# Nanobody substitutions at the RsfS interface

The nanobody covered a surface of strands, loops and helix on RsfS, the bacterial ribosomal silencing factor. Aromatic and aliphatic side chains made up much of this patch, with acidic residues and histidines alongside. Every structure and binding outcome below came from a computed prediction, and none was measured.

Target: MTKKKLITSRALATIIAQAALDIKAFDLNVIDVRKHIDFADFFVILSGRSDRQVQAICNNILDKCGKKAVSPLGVEGYNSGHWILMDFGDVIVHIFYEETRDFYALDKLWGGAPSIQLKVH

Starting nanobody: QVQLQESGGGLVQPGGSLRLSCAASGRTIRTDFVSWFRQAPGKEREFVAVASGSGRYKFYADSVQGRFTVSRDDAKNTVYLQMNSLKPEDTAVYYCAINLRPRGSPNRYYWGQGTQVTVSS

Predicted structure:
């Protein structure tokens, strides 16, 4: 009897990042937050150029993760497309409309947390 | 047409507490990310805290993590910032802010007028 493999938080972040880049998300930043918050391992932060592209990025992430039997625990902000938060437990995804990302400057809030490189193409 | 009004600022000794309120009018803010920023004299505005529309997801700047708590009261259309263990470096004008896209318009950032917090001996 073969048990299903659990996906690591790094592997999940990589799938998410690739799904977003496939539909032209930009300014990818993956932050290792394990020393700064206790509910997640990584933040995946991405931009889209319109509210509809931000929604499309979210939809593609849902589709690609769903094909690996991974679903988020929660999604917020989808209807506006200004800031979509996807809670995958160990990975939190932030998809911003470009101007909204500059407004919050979320990347800089965790300036002590390292950015990491993922294997995306 | 959304208007934001901060209140609750004042002079407090180090180690003290204040609770700021951000009351919204002209729009129900139940589904919006609502944030707090602060600006000390001669410094750039900095992010302090944000709550998601549901209030389920909350993020804080490193400098205030563990001391400040954001919360929402949707029945009163109001967001709060509870500030504990205040330090002199918390002295600033505090603003609440919301990013909206009015119908047929570009994105807009709506700011309150601010409320002064002064922490000194």
């Amino acid at each position: 009897m073969t048990k299903k493999k659990l996906i690591t938080s790094r592997a999940l972040a990589t799938i998410i990042a690739q799904a977003a880049l496939d539909i032209k998300a930009f300014d990818l930043n993956v932050i290792d937050v394990r020393k700064h918050i206790d509910f997640a391992d990584f933040f995946v932060i991405l931009s889209g150029r319109s509210d509809r592209q931000v929604q499309a990025i979210c939809n593609n992430i849902l589709d690609k993760c769903g094909k690996k039997a991974v679903s988020p625990l929660g999604v917020e902000g989808y209807n506006s497309g200004h800031w979509i938060l996807m809670d995958f437990g160990d990975v939190i995804v932030h998809i911003f409309y470009e101007e909204t990302r500059d407004f919050y400057a979320l990347d800089k809030l965790w300036g002590g947390a390292p950015s990491i490189q993922l294997k995306v193409h | 047409q959304v208007q934001l009004q901060e209140s609750g600022g004042g002079l407090v000794q180090p180690g003290g507490s204040l609770r700021l309120s951000c009351a919204a009018s002209g729009r129900t803010i139940r589904t919006d990310f609502v944030s707090w920023f602060r600006q000390a004299p001669g410094k750039e505005r900095e992010f302090v805290a944000v709550a998601s529309g549901s209030g389920r997801y909350k993020f804080y700047a490193d400098s205030v993590q563990g001391r400040f708590t954001v919360s929402r009261d949707d029945a009163k259309n109001t967001v709060y910032l509870q500030m504990n263990s205040l330090k002199p470096e918390d002295t600033a004008v505090y603003y609440c802010a919301i990013n909206l896209r009015p119908r047929g318009s570009p994105n807009r950032y709506y700011w309150g007028q601010g409320t002064q917090v002064t922490v000194s001996s």

Numbering is sequential along each chain, not by an antibody scheme. Each variant was made from the best design so far, called the parent.

## The CDR loops at target Glu76 and His82

The first variant combined S54D, N99T and N107D, and predicted affinity fell sharply. In the parent, binder Ser54 hydrogen-bonded to target Glu76, Asn99 to target His82 and Thr100, and Asn107 to His82. The variant could not be placed reliably, and no single substitution could be blamed.

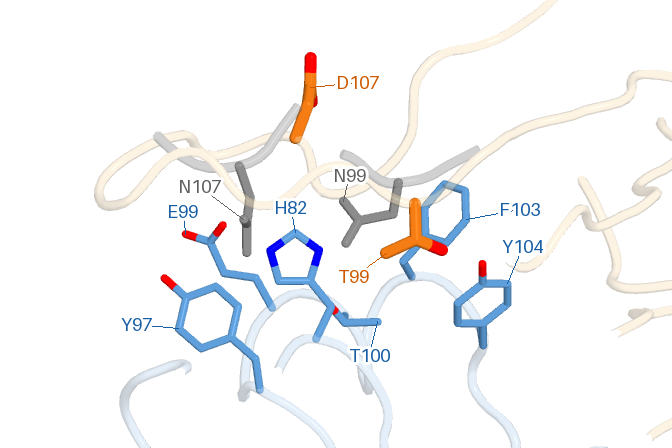
N99T and N107D overlaid on the parent's pose near target His82 and Thr100, with old side chains gray, new ones orange and target residues blue. Throughout, dashed lines are the polar contacts of just the one model drawn; the discussion ignores those that don't recur across predictions.

With N107I alone, predicted binding seemed level with the parent, which was retained. Isoleucine gave up the hydrogen bond to target His82 but rested against both His82 and Tyr97, suggesting that nonpolar contact could stand in for that bond.

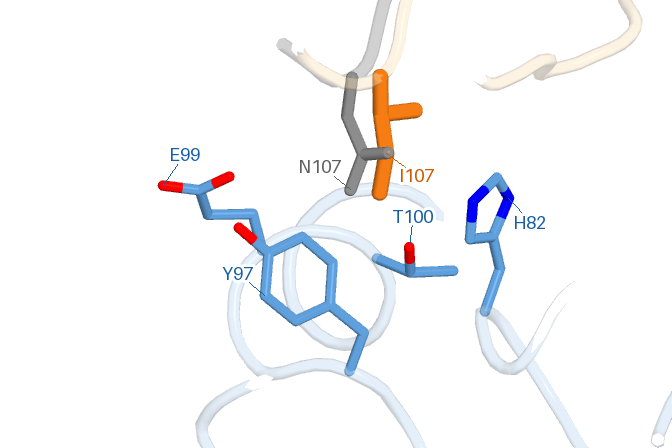
N107I beside target His82 and Tyr97.

When S54D alone was set against the parent, the prediction heavily favored the parent. Serine had held target Glu76 through backbone and side-chain hydrogen bonds, whereas the variant had no dependable pose. Aspartate removed a hydroxyl donor and brought like charges together, which may have been enough to sink the first variant too.

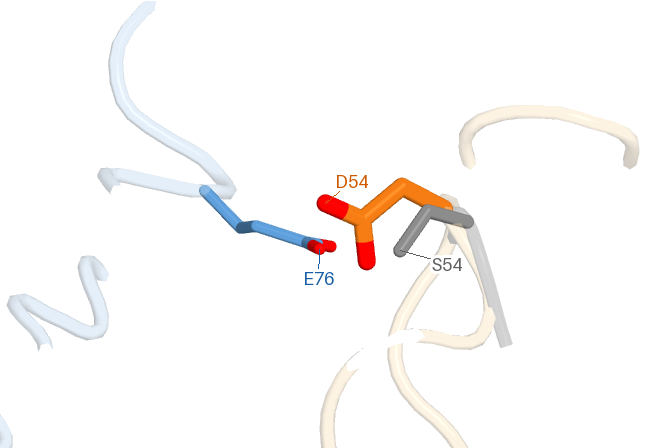
S54D overlaid on the parent's pose beside target Glu76.

## The aromatic patch around target Trp83 and Phe103

With F33P, R103D and N107P, predicted binding went up, and this variant became the parent. Binder Phe33 had touched target Trp83, while Pro33 reached both Trp83 and Tyr104, and binder Val50 also gained contact with Tyr104. Pro107 lay against target His82 and Tyr97, and position 103 made no lasting contact before or after. Closer aromatic packing may have helped, but the three effects could not be separated.

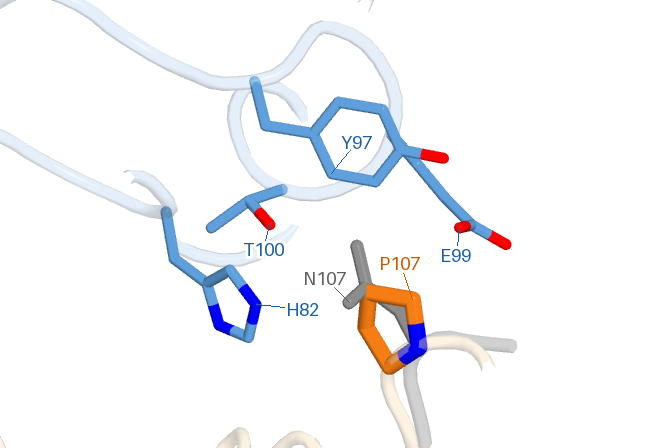
N107P beside target His82 and Tyr97.

The binder was next modified by P33L, and its expected affinity dropped steeply. Proline had sat against target Trp83 and Tyr104, but leucine yielded no reliable complex. The compact, rigid ring may have shaped CDR1 in a way that leucine could not.

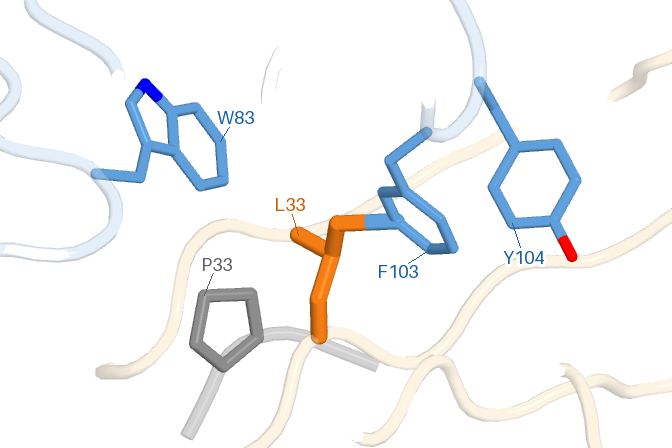
P33L near target Trp83 and Tyr104.

Modelled binding for A97F seemed weaker than for the parent. Both side chains touched target Phe103, but binder Tyr109 lost its hydrogen bond to the backbone of target Glu99. The larger ring found no new partner and possibly crowded CDR3.

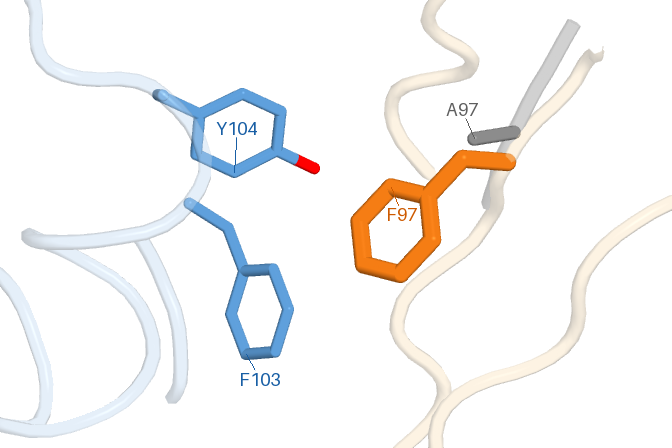
A97F near target Phe103 and Tyr104.

## Polar contacts at target Asp51, Glu76 and Thr100

Between R101K and the parent, the predicted advantage went to the variant, which was carried forward. Like arginine, lysine formed a salt bridge with target Asp51 and leaned on His82, so the contacts did not explain the gain.

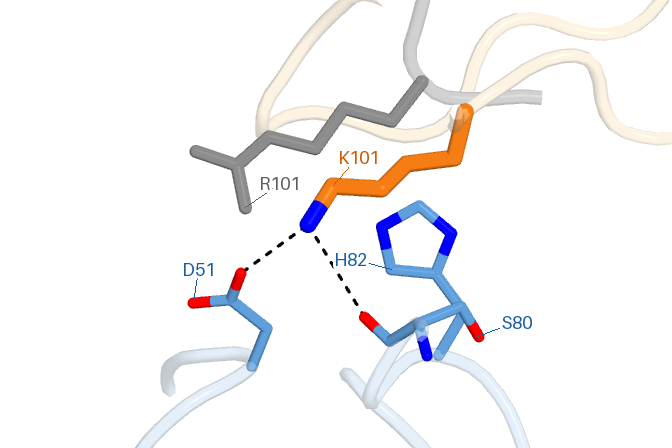
R101K with target Asp51 and His82.

For S54G, computed binding went far down, with no trustworthy pose. Glycine added neither charge nor bulk, which pointed to the serine hydroxyl's bond with target Glu76 as important in itself, although a looser loop could also have contributed.

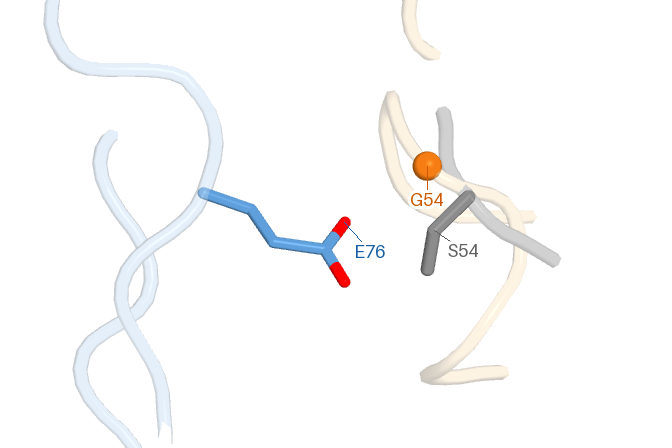
S54G beside target Glu76.

Introducing Y109W lowered predicted affinity. In this parent, binder Tyr109 hydrogen-bonded to target Thr100 and touched Phe103. Tryptophan kept Phe103 and added target Tyr104 but lost the bond, while binder Gly53 gained a backbone hydrogen bond to target Glu76. The added contacts apparently did not offset the cost of fitting a larger ring.

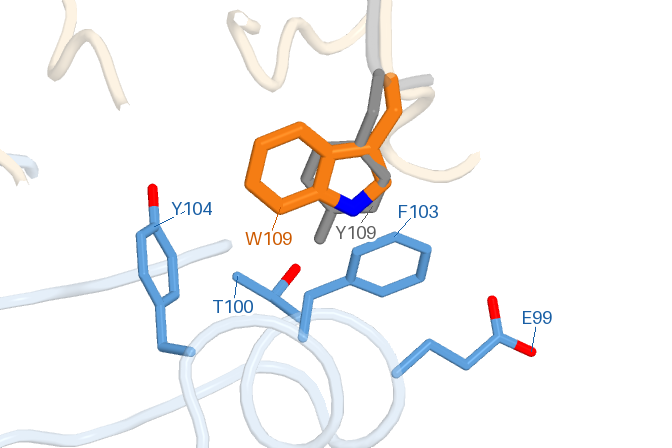
Y109W near target Thr100, Phe103 and Tyr104.

Predicted binding with P33I, S54N and Y57K seemed far weaker than the parent's, and no pose was convincing. Binder Tyr57 had lain across target Glu76, Leu85 and Asp87, hydrogen-bonding to the last. Pro33's contact with target Trp83 and Ser54's bonds to Glu76 were also at stake, so the cost of each substitution remained unknown.

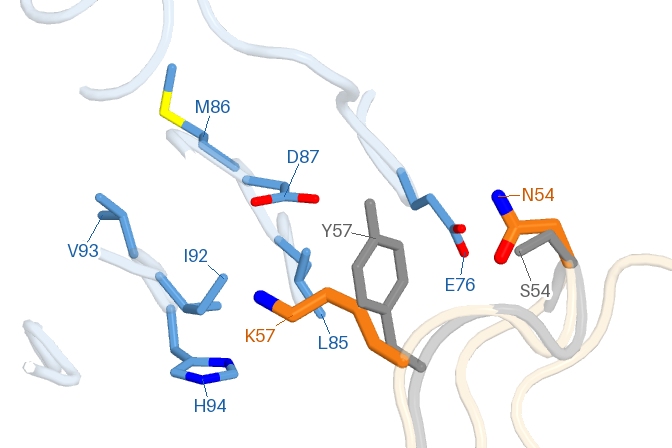
Y57K and S54N overlaid on the parent's pose near target Glu76, Leu85 and Asp87.

S54P against the parent gave a large predicted advantage to the parent. The variant had no reliable placement. Proline lacks both a hydroxyl and a backbone NH, so it presumably could donate neither hydrogen bond to target Glu76.

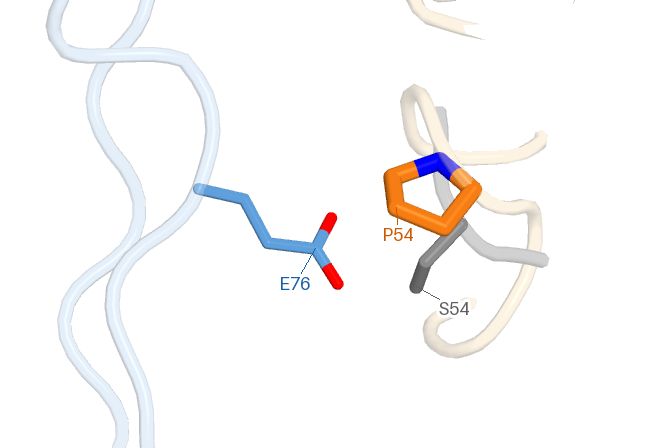
S54P beside target Glu76.

With N99Y, expected binding went down sharply. Binder Asn99's hydrogen bond to target His82 gave way to packing against His82, Tyr97, Thr100 and Phe103. Binder Pro33 and Ala97 gained aromatic contacts, but Pro107 lost target Tyr97, and binder Asp62 lost its bond to the backbone of target Gly111. The bulky ring may have wedged the interface out of alignment.

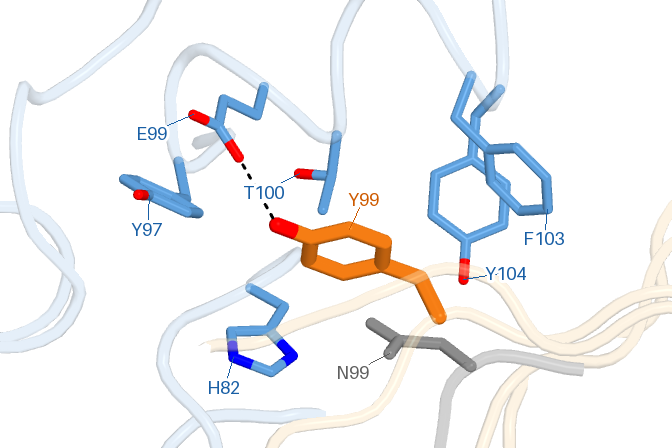
N99Y among target His82, Tyr97, Thr100 and Phe103.

## The target strands and the CDR3 rim

V50T, S52R and S105R went in together, and modelled affinity fell a long way. Arg52 replaced serine's hydrogen bond to target Glu76 with a salt bridge and reached target Trp83 and Leu85, but binder Ser54 lost its backbone bond to Glu76. Thr50 no longer touched target Tyr104, and position 105 lost its backbone bond to target His82. Any of these losses might have outweighed the salt bridge.

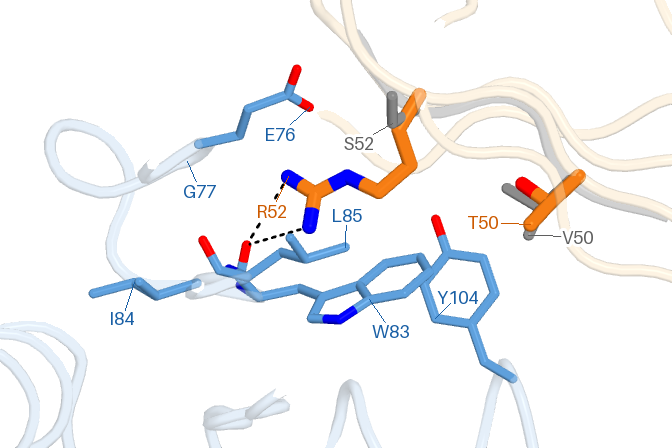
S52R and V50T near target Glu76, Trp83, Leu85 and Tyr104.

Computed binding for P106G appeared lower than for the parent. Proline had only grazed target His82 and Tyr97, and glycine made no consistent contact. With so little direct contact lost, greater CDR3 flexibility was a plausible cause.

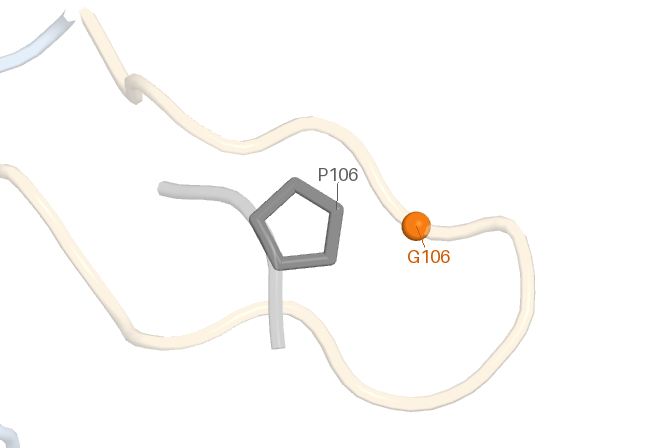
P106G with the parent overlaid on the variant's pose and no target residue near enough to draw.

Comparing S105G, R108K and Y109D together with the parent, the prediction favored the variant, which became the new parent. Gly105 lost the backbone bond to target His82, Asp109 kept target Phe103 but lost Thr100, and position 108 still had no steady partner. Elsewhere, binder Pro33 and Tyr60 gained backbone hydrogen bonds to target Tyr104 and Trp110 respectively, while binder Phe37, Phe59 and Asp62 shed contacts. The binder may have settled differently, though no one substitution could be credited.

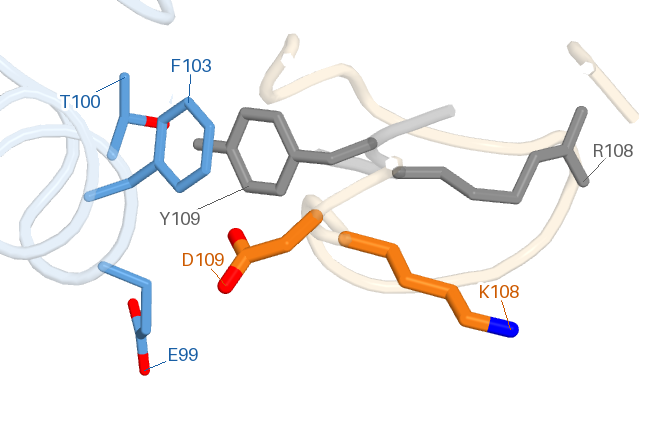
Y109D and R108K near target Glu99, Thr100 and Phe103.

With P107L, predicted binding went up, and the substitution was kept. Leucine lay against target His82 and Tyr97 as proline had, while binder Lys101 lost its salt bridge to target Asp51. Leucine may have fitted those rings better, but the contacts alone did not account for the gain.

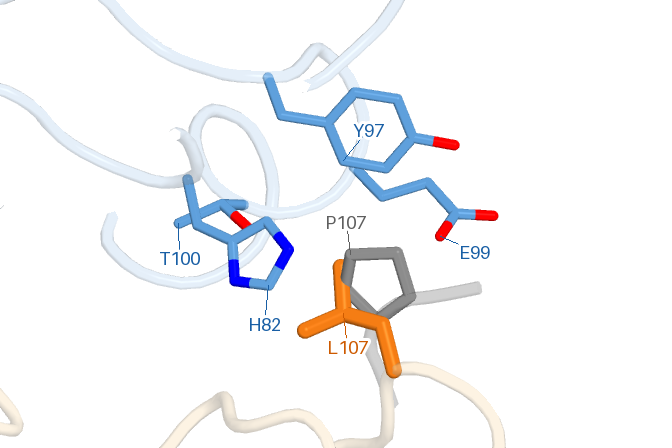
P107L beside target His82 and Tyr97.

## The whole interface

The P107L variant was the best design overall, with a confidently modelled interface and far better predicted binding than the start. It carried F33P, R101K, R103D, S105G, N107L, R108K and Y109D.

Final nanobody: QVQLQESGGGLVQPGGSLRLSCAASGRTIRTDPVSWFRQAPGKEREFVAVASGSGRYKFYADSVQGRFTVSRDDAKNTVYLQMNSLKPEDTAVYYCAINLKPDGGPLKDYWGQGTQVTVSS

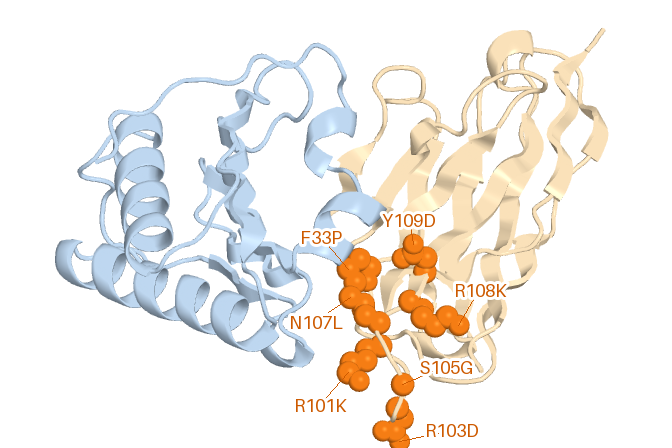
The final complex, with the target pale blue, the binder pale orange and side chains that differ from the start as orange spheres.

In CDR2, the predictions favored small hydroxyl donors facing target Glu76, with binder Ser52 retained and every replacement of Ser54 faring far worse. Aromatic residues covered the strands, Tyr57 at target Leu85 and Asp87, and Phe59, which was never varied, at target Phe43, Leu85 and His94.

Against target Trp83, Phe103 and Tyr104, they favored compact binder residues: Pro33, Ala97 and the polar Asn99. Around target His82 they preferred lysine at binder position 101, proline at 106 and leucine at 107. They disfavored leucine at 33, glycine at 106 and larger aromatic side chains at 97, 99 and 109, even where the extra bulk touched more of the target.